# Editing a nanobody against ribosomal protein uL22

How can a binder cover greasy side chains while satisfying the polar groups among them? This site on large ribosomal subunit protein uL22, from the Microgenomates group, poses that problem. Its helices and adjoining strands mix aliphatic and aromatic residues with amides, hydroxyls and charges of both signs.

Target sequence, possibly one domain of the protein: MQVKAEAKYLPISPRKVRLVADLIRGKSMGESLVLLENIPKKGAYFLKKLIYSASANAVNNLNLKEENLVVNQLLVDEGPRVKRMDKSHGARFNRGIIRKRTSHVKVILEERKNK

Starting nanobody: QVQLQESGGGLVQAGGSLRLSCAASGTLSDGISMGWYRQAPGKEREFVAAIDFFGNTNYADSVKGRFTISRDNAKNTVYLQMNSLKPEDTAVYYCAVTLGYGRRPRLKIYWGQGTQVTVSS

This is the structural model for those sequences.
Amino acid sequence: MQVKAEAKYLPISPRKVRLVADLIRGKSMGESLVLLENIPKKGAYFLKKLIYSASANAVNNLNLKEENLVVNQLLVDEGPRVKRMDKSHGARFNRGIIRKRTSHVKVILEERKNK
Amino acid sequence: QVQLQESGGGLVQAGGSLRLSCAASGTLSDGISMGWYRQAPGKEREFVAAIDFFGNTNYADSVKGRFTISRDNAKNTVYLQMNSLKPEDTAVYYCAVTLGYGRRPRLKIYWGQGTQVTVSS
């Protein structure tokens, strides 16, 4: 059984998220959370929250056991760039626009059913 | 420590609507999801609806299409809009907040005191 959670429009670039995602993809949920706790990066913060969210759904709503969950997939997609005006505006037009990258991330937890 | 203040319950006729609120206070920095469970007399407490930090929602099959969960992150408040109420929706409704703790996956559920919802035919 698979459990999914998605976070859209995260204020972090896909490259930065993928660096952290690559460290935990395929690991057990417990191992992943331990690793993420020790990484002081924005990507680790968001991935930790997302994994906990999927696990809360699995445990509380679907009655799955925490110890049986594996991070099966972590899908990181580029989201839209968010335009922001630079309030310090100068004579140059392009200096007044700042584009921030965003990310869409989906975690898929899978129940380990090995007997 | 998490404290939960529920409101909005009461008596309503079948087909009617109610909106439940639950305000959470205290240490919520690790808050993952907020939701509602219910317990009818003689039955076990059952899941109703939940919404997580990112806005993902989940509903029990018995309430899909009739109940809508939402949250206000600035106020740490979750709302349950209950439409098209039926007598079988009669129960004590409990607010729940799920937090994640520590290095291992540890989920802790904090419960409110409950609010009675009674749907008369």

All structures and binding outcomes here are computed predictions, untested by experiment. Numbering runs sequentially along each chain rather than following an antibody scheme. Each candidate is made from and compared with the template, the best design so far. CDR1, CDR2 and CDR3 are the nanobody's binding loops.

## T98I

What happens when a CDR3 threonine becomes isoleucine?

Prediction: The candidate comes out behind and is dropped. The binder's Thr98 hydrogen-bonds to the target's Asn60, whereas Ile98 yields no reliable pose. Isoleucine keeps the branching but lacks the hydroxyl, which suggests that polarity matters here.

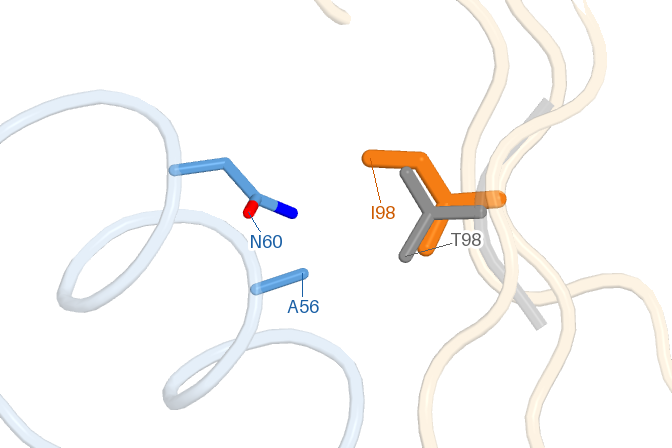
T98I near the target's Ala56 and Asn60, with the old side chain gray, the new one orange and target residues blue. These views use one predicted model apiece and draw its polar contacts as dashes; some don't hold up in repeat predictions, and the text doesn't count them.

## R103K

How does lysine compare with arginine at this CDR3 position?

Prediction: The two are about level, so the template stands. The binder's Arg103 makes a backbone-to-backbone hydrogen bond with the target's Val34, while Lys103 has no lasting contact. Apparently that bond contributes little.

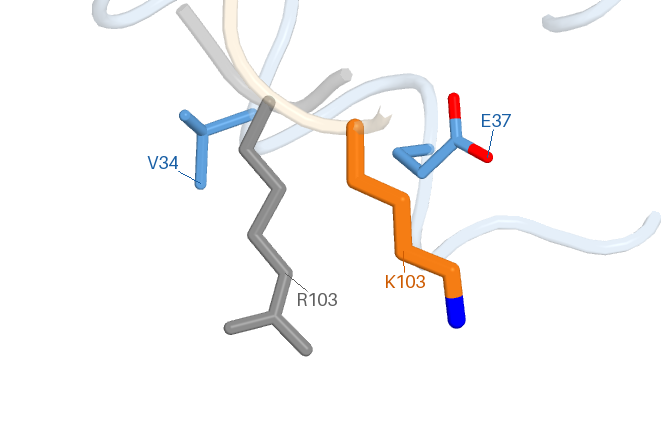
R103K beside the target's Val34 and Glu37.

## N56D

What follows from turning a CDR2 amide into a carboxylate?

Prediction: The edit is computed to be strongly unfavorable and is discarded. The binder's Asn56 hydrogen-bonds to the backbone of Glu6, on a target strand, but Asp56 leaves the binding pose uncertain. Aspartate probably cannot replace the amide as a hydrogen-bond donor, and its charge may repel the glutamate.

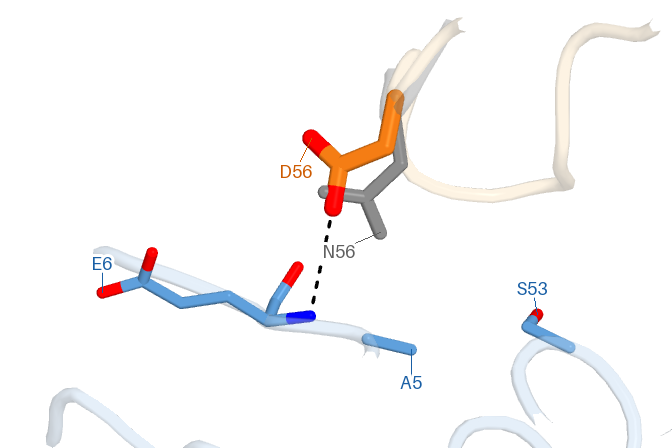
N56D with the target's Ala5, Glu6 and Ser53.

## G31L

What does a leucine do in place of a CDR1 glycine?

Prediction: This candidate is predicted to bind much more tightly and becomes the template. Binder residue 31 keeps its backbone hydrogen bond to the target's Lys49. The changes appear in CDR3, where Arg106 gains packing and a salt bridge with the target's Glu66, and Pro105 leaves the target's Gly30 and Leu33. Leucine may restrict a flexible loop, but the local contacts do not explain so large a gain.

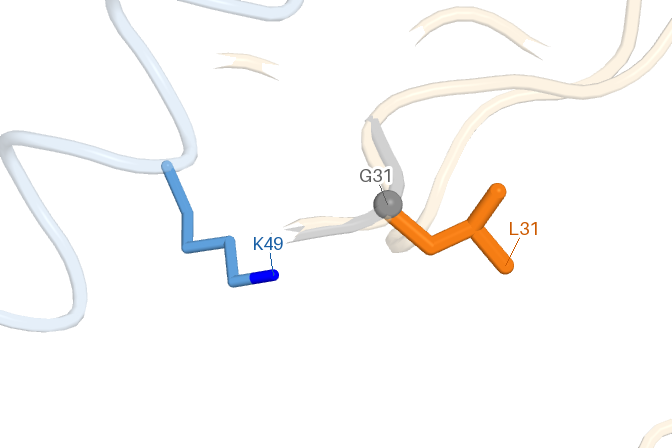
G31L next to the target's Lys49.

## L31W

How does tryptophan fare at the same position?

Prediction: Expected affinity hardly changes, and Leu31 stays. The binder's Trp31 makes the same backbone hydrogen bond to the target's Lys49. Since the larger ring adds nothing, replacing glycine may matter more than filling a pocket.

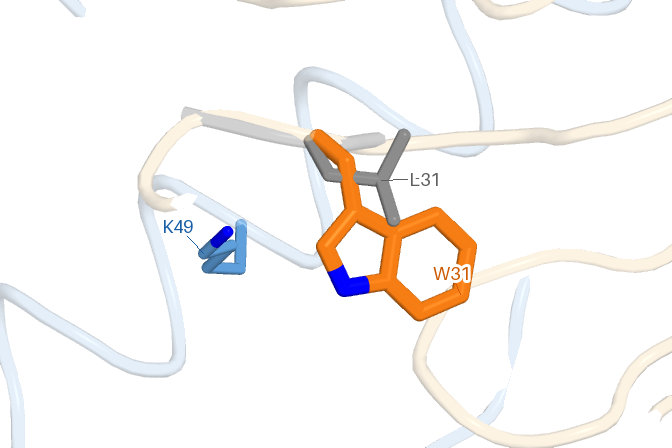
L31W next to the target's Lys49.

## I32R

What is the effect of exchanging a CDR1 isoleucine for arginine?

Prediction: The candidate falls far behind and is set aside. The binder's Ile32 rests against Tyr52 and Ser53 on a target helix, and with Arg32 no dependable pose emerges. A long, charged side chain probably fits poorly in this compact contact, especially near the target's positive Lys49.

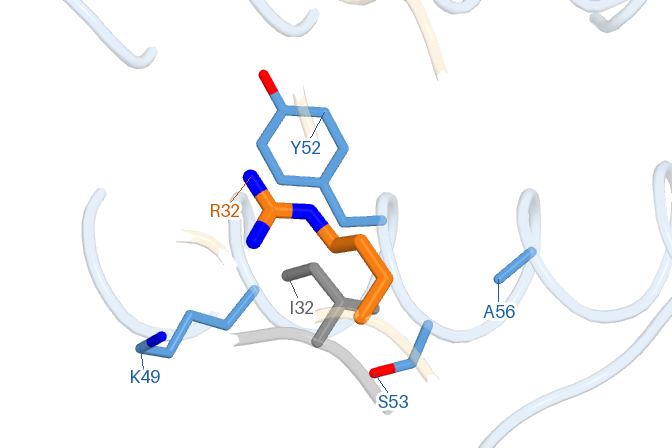
I32R among the target's Lys49, Tyr52, Ser53 and Ala56.

## R106H

What changes if this CDR3 arginine becomes histidine?

Prediction: Neither design is superior by the score, so Arg106 remains. This binder arginine lies against the target's Gly30 and Glu66 and forms a salt bridge with the latter. His106 instead contacts the target's Met29, Leu33 and Glu66 without the bridge. Either packing compensates or the charge pair is worth little.

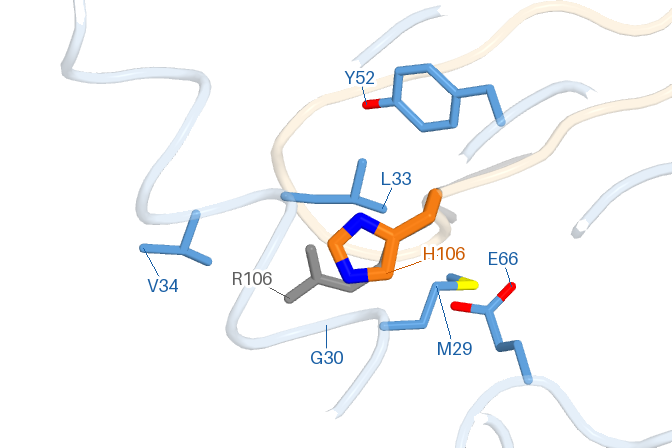
R106H with the target's Met29, Gly30, Leu33 and Glu66.

## S29N

How does asparagine compare with serine in CDR1?

Prediction: The edit is computed to be neutral and is not kept. Both versions of binder residue 29 hydrogen-bond to the target's Lys49 through the backbone, which likely explains why the side chain makes little difference.

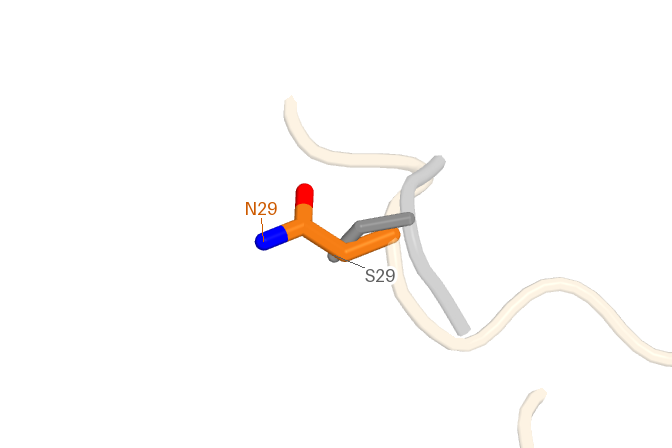
S29N, with no target residue close enough to be drawn.

## R104P

What comes of replacing the CDR3 arginine at 104 with proline?

Prediction: The edit is expected to enhance affinity and joins the template. Neither residue contacts the target consistently. However, the binder's neighboring Pro105 now settles against the target's Leu33 and Val34. Meanwhile, the binder's Gly102 loses its backbone hydrogen bond to the target's Tyr52, and Arg106 lets go of the target's Glu66. Proline limits backbone rotation, so it may hold the loop in a shape suited to the hydrophobic patch.

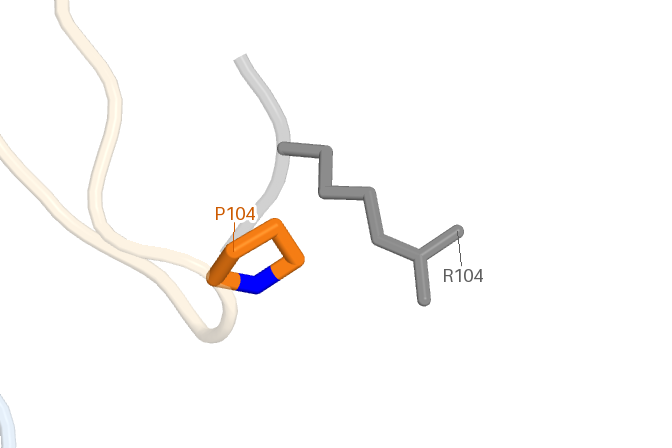
R104P, with the old binder laid onto the new pose and no target residue near enough to be drawn.

## G102P

What does proline do in place of the nearby CDR3 glycine?

Prediction: The candidate ties with the template, which is retained. The binder's Gly102 only grazes the target's Tyr52, and Pro102 grazes both that residue and Glu37. Elsewhere, the binder's Thr98 regains its bond to the target's Asn60, and Arg106 meets the target's Met29 and Gly30. The binder's Phe54 and Pro105 lose some packing, so gains and losses may cancel.

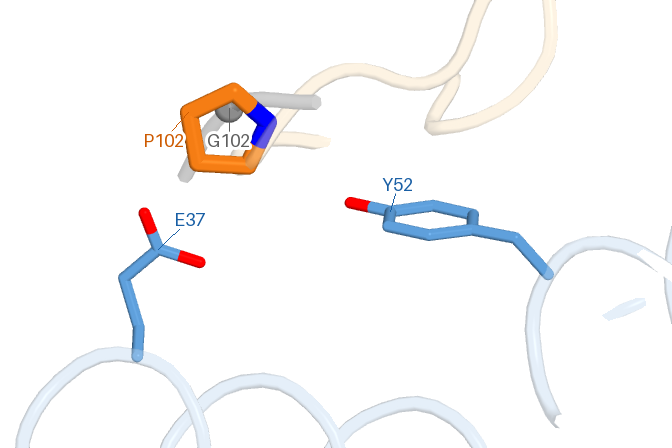
G102P near the target's Glu37 and Tyr52.

## D30N + G102P + I109N

How does that proline fare alongside new asparagines in CDR1 and CDR3?

Prediction: The combination comes out ahead, and all three edits enter the template. The binder's Asp30 and Ile109 scarcely reach the target's Lys49 and Asn60, respectively, whereas the asparagines hydrogen-bond to them. The binder's Pro102 rests on the target's Glu37, and Thr98 again bonds to the target's Asn60. Lost are the binder's hydrogen bonds from Leu31 to target Lys49 and from Asp52 to target Ser53, plus Phe54's contact with target Phe46. Because G102P alone is neutral, the amides plausibly help, but no single edit can be credited.

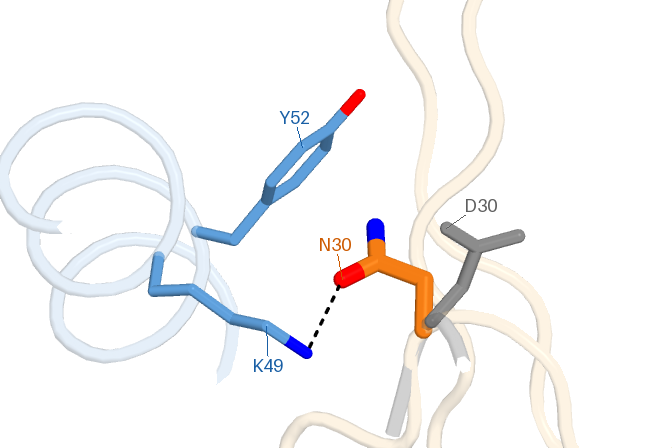
D30N near the target's Lys49 and Tyr52.

## G100I

What happens when the CDR3 glycine at 100 becomes isoleucine?

Prediction: The candidate is predicted to bind far more weakly and is rejected. The binder's Ile100 presses against the target's Tyr52, which Gly100 merely brushes, and Ile32 gains contact with target Lys49. Yet the binder loses hydrogen bonds from Asn30 to target Lys49 and from Tyr101 to target Tyr52, along with Pro105's contact with target Val34. The branched, nonpolar side chain may disturb the loops without offering a polar interaction in return.

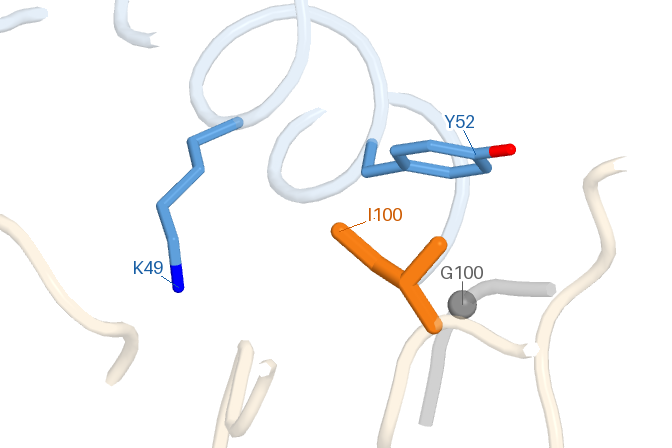
G100I beside the target's Lys49 and Tyr52.

## Y101D

What is the result of swapping a CDR3 tyrosine for aspartate?

Prediction: Computed binding is essentially unchanged, and Tyr101 stays. The binder's Asp101 preserves the backbone hydrogen bond to the target's Tyr52, so the ring seems dispensable. The binder's Asn30 and Arg106 gain packing while Pro105 and Leu107 lose some, with no evident net effect.

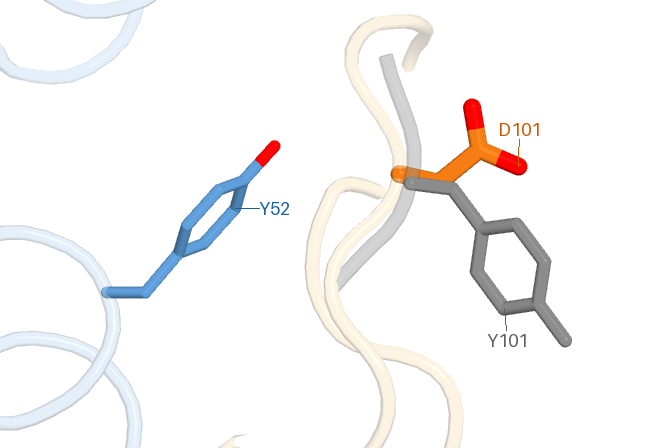
Y101D beside the target's Tyr52.

## F54L + R103Q + N109F

How does a CDR2 leucine perform together with a glutamine and a phenylalanine in CDR3?

Prediction: The set is markedly inferior by the score, and none of it is kept. In the template, the binder's Phe54 nestles among the target's Ala7, Leu10, Lys49 and Leu50. Its Arg103 skims the target's Glu37, and its Asn109 hydrogen-bonds to target Asn60. The candidate has no trustworthy pose. Removing the ring at 54 or the amide at 109 could be responsible, but the effects cannot be separated.

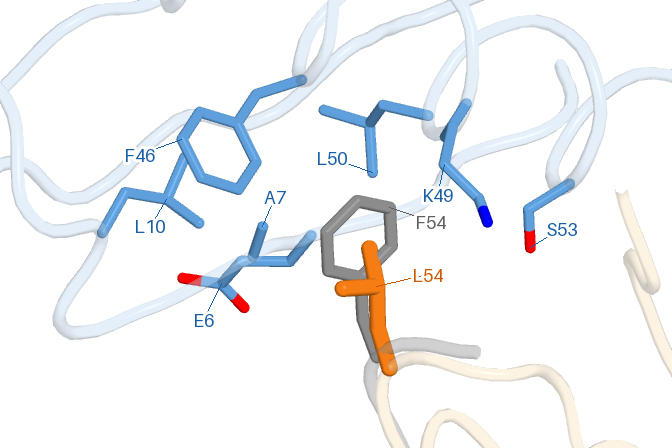
F54L among target residues including Ala7, Leu10, Lys49 and Leu50.

## G100E

How does glutamate behave in place of the CDR3 glycine at 100?

Prediction: It comes out even, leaving Gly100 in the template. The binder's Glu100 lies against the target's Tyr52, which glycine hardly touches, and forms salt bridges with the target's Lys48 and Lys49. As with isoleucine, the hydrogen bonds of binder Asn30 and Tyr101 disappear. Here the salt bridges may compensate, helped by hydrogen bonds from binder Asp52 to target Ser53 and from binder Arg103 to target Glu37.

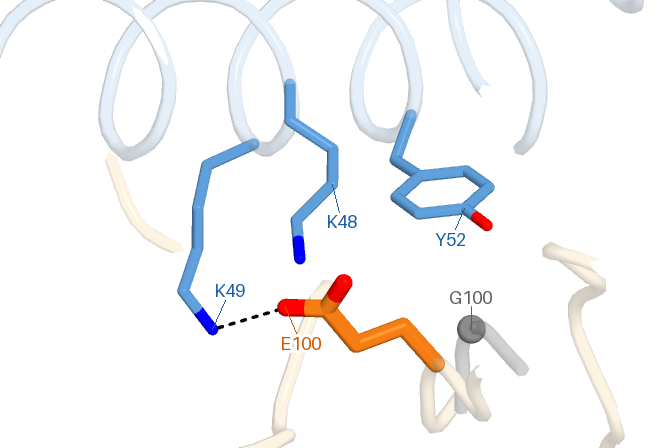
G100E with the target's Lys48, Lys49 and Tyr52.

## L31F + F54L + N58L

What follows from a CDR1 phenylalanine combined with two CDR2 leucines?

Prediction: These edits are expected to reduce affinity sharply, so the template holds. The binder's Phe31 makes a backbone hydrogen bond to the target's Lys49, which Leu31 now only brushes, but Asn30 loses its bond there. Of the target residues surrounding Phe54, the binder's Leu54 retains just Ala7. The binder's Asn58 hydrogen-bonds to the target's Asn57, whereas Leu58 only skims that residue and Asn61. Both candidates carrying F54L fall far behind, which casts suspicion on it, although it is never tested alone.

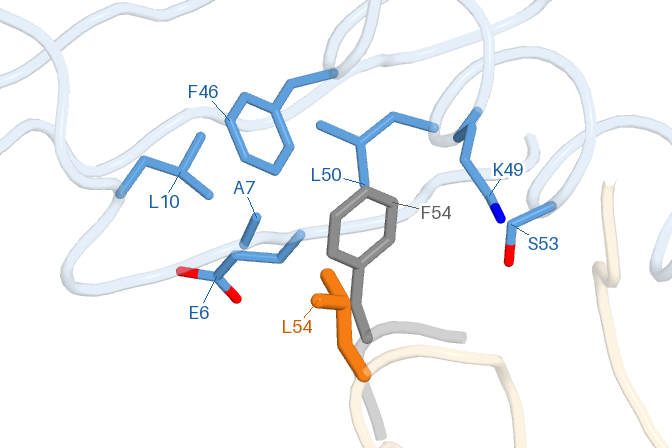
F54L with target residues including Ala7, Leu10, Lys49 and Leu50.

## What this target wants from a binder

The best design carries D30N + G31L + G102P + R104P + I109N. It is predicted to bind much more tightly than the starting nanobody, with a confidently modelled interface.

Final sequence: QVQLQESGGGLVQAGGSLRLSCAASGTLSNLISMGWYRQAPGKEREFVAAIDFFGNTNYADSVKGRFTISRDNAKNTVYLQMNSLKPEDTAVYYCAVTLGYPRPPRLKNYWGQGTQVTVSS

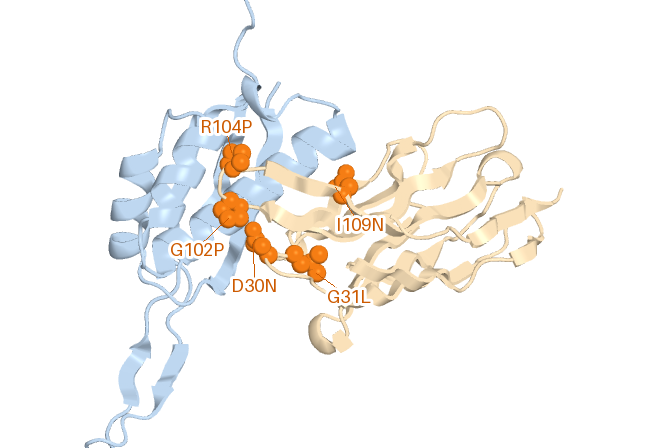
The whole final complex, with the target pale blue, the binder pale orange and side chains that differ from the start as orange spheres.

The predictions favor nonpolar side chains at the binder's main packing positions. Ile32 covers the target's Tyr52 and Ser53, and Phe54 spans the target's Ala7, Leu10, Lys49 and Leu50. The binder's Pro105 and Leu107, neither of them varied, cover target Leu33 and Val34 and target Tyr52, Ala56 and Val59, respectively.

Around these, the models favor uncharged hydrogen-bonding groups. The binder's Asn56 meets the target's Glu6 backbone, and Thr98 meets target Asn60. With less direct evidence, the binder's Asn30, Asn58 and Asn109 suit the target's Lys49, Asn57 and Asn60, respectively.

Loop shape also appears to count, with leucine or tryptophan preferred to glycine at binder position 31, and proline to arginine at 104. Binder positions 29, 101, 103 and 106 tolerate the substitutions tried, and added salt bridges do not guarantee a predicted gain. The predictions argue against arginine at 32, aspartate at 56, isoleucine at 98 or 100 and, more tentatively, leucine at 54.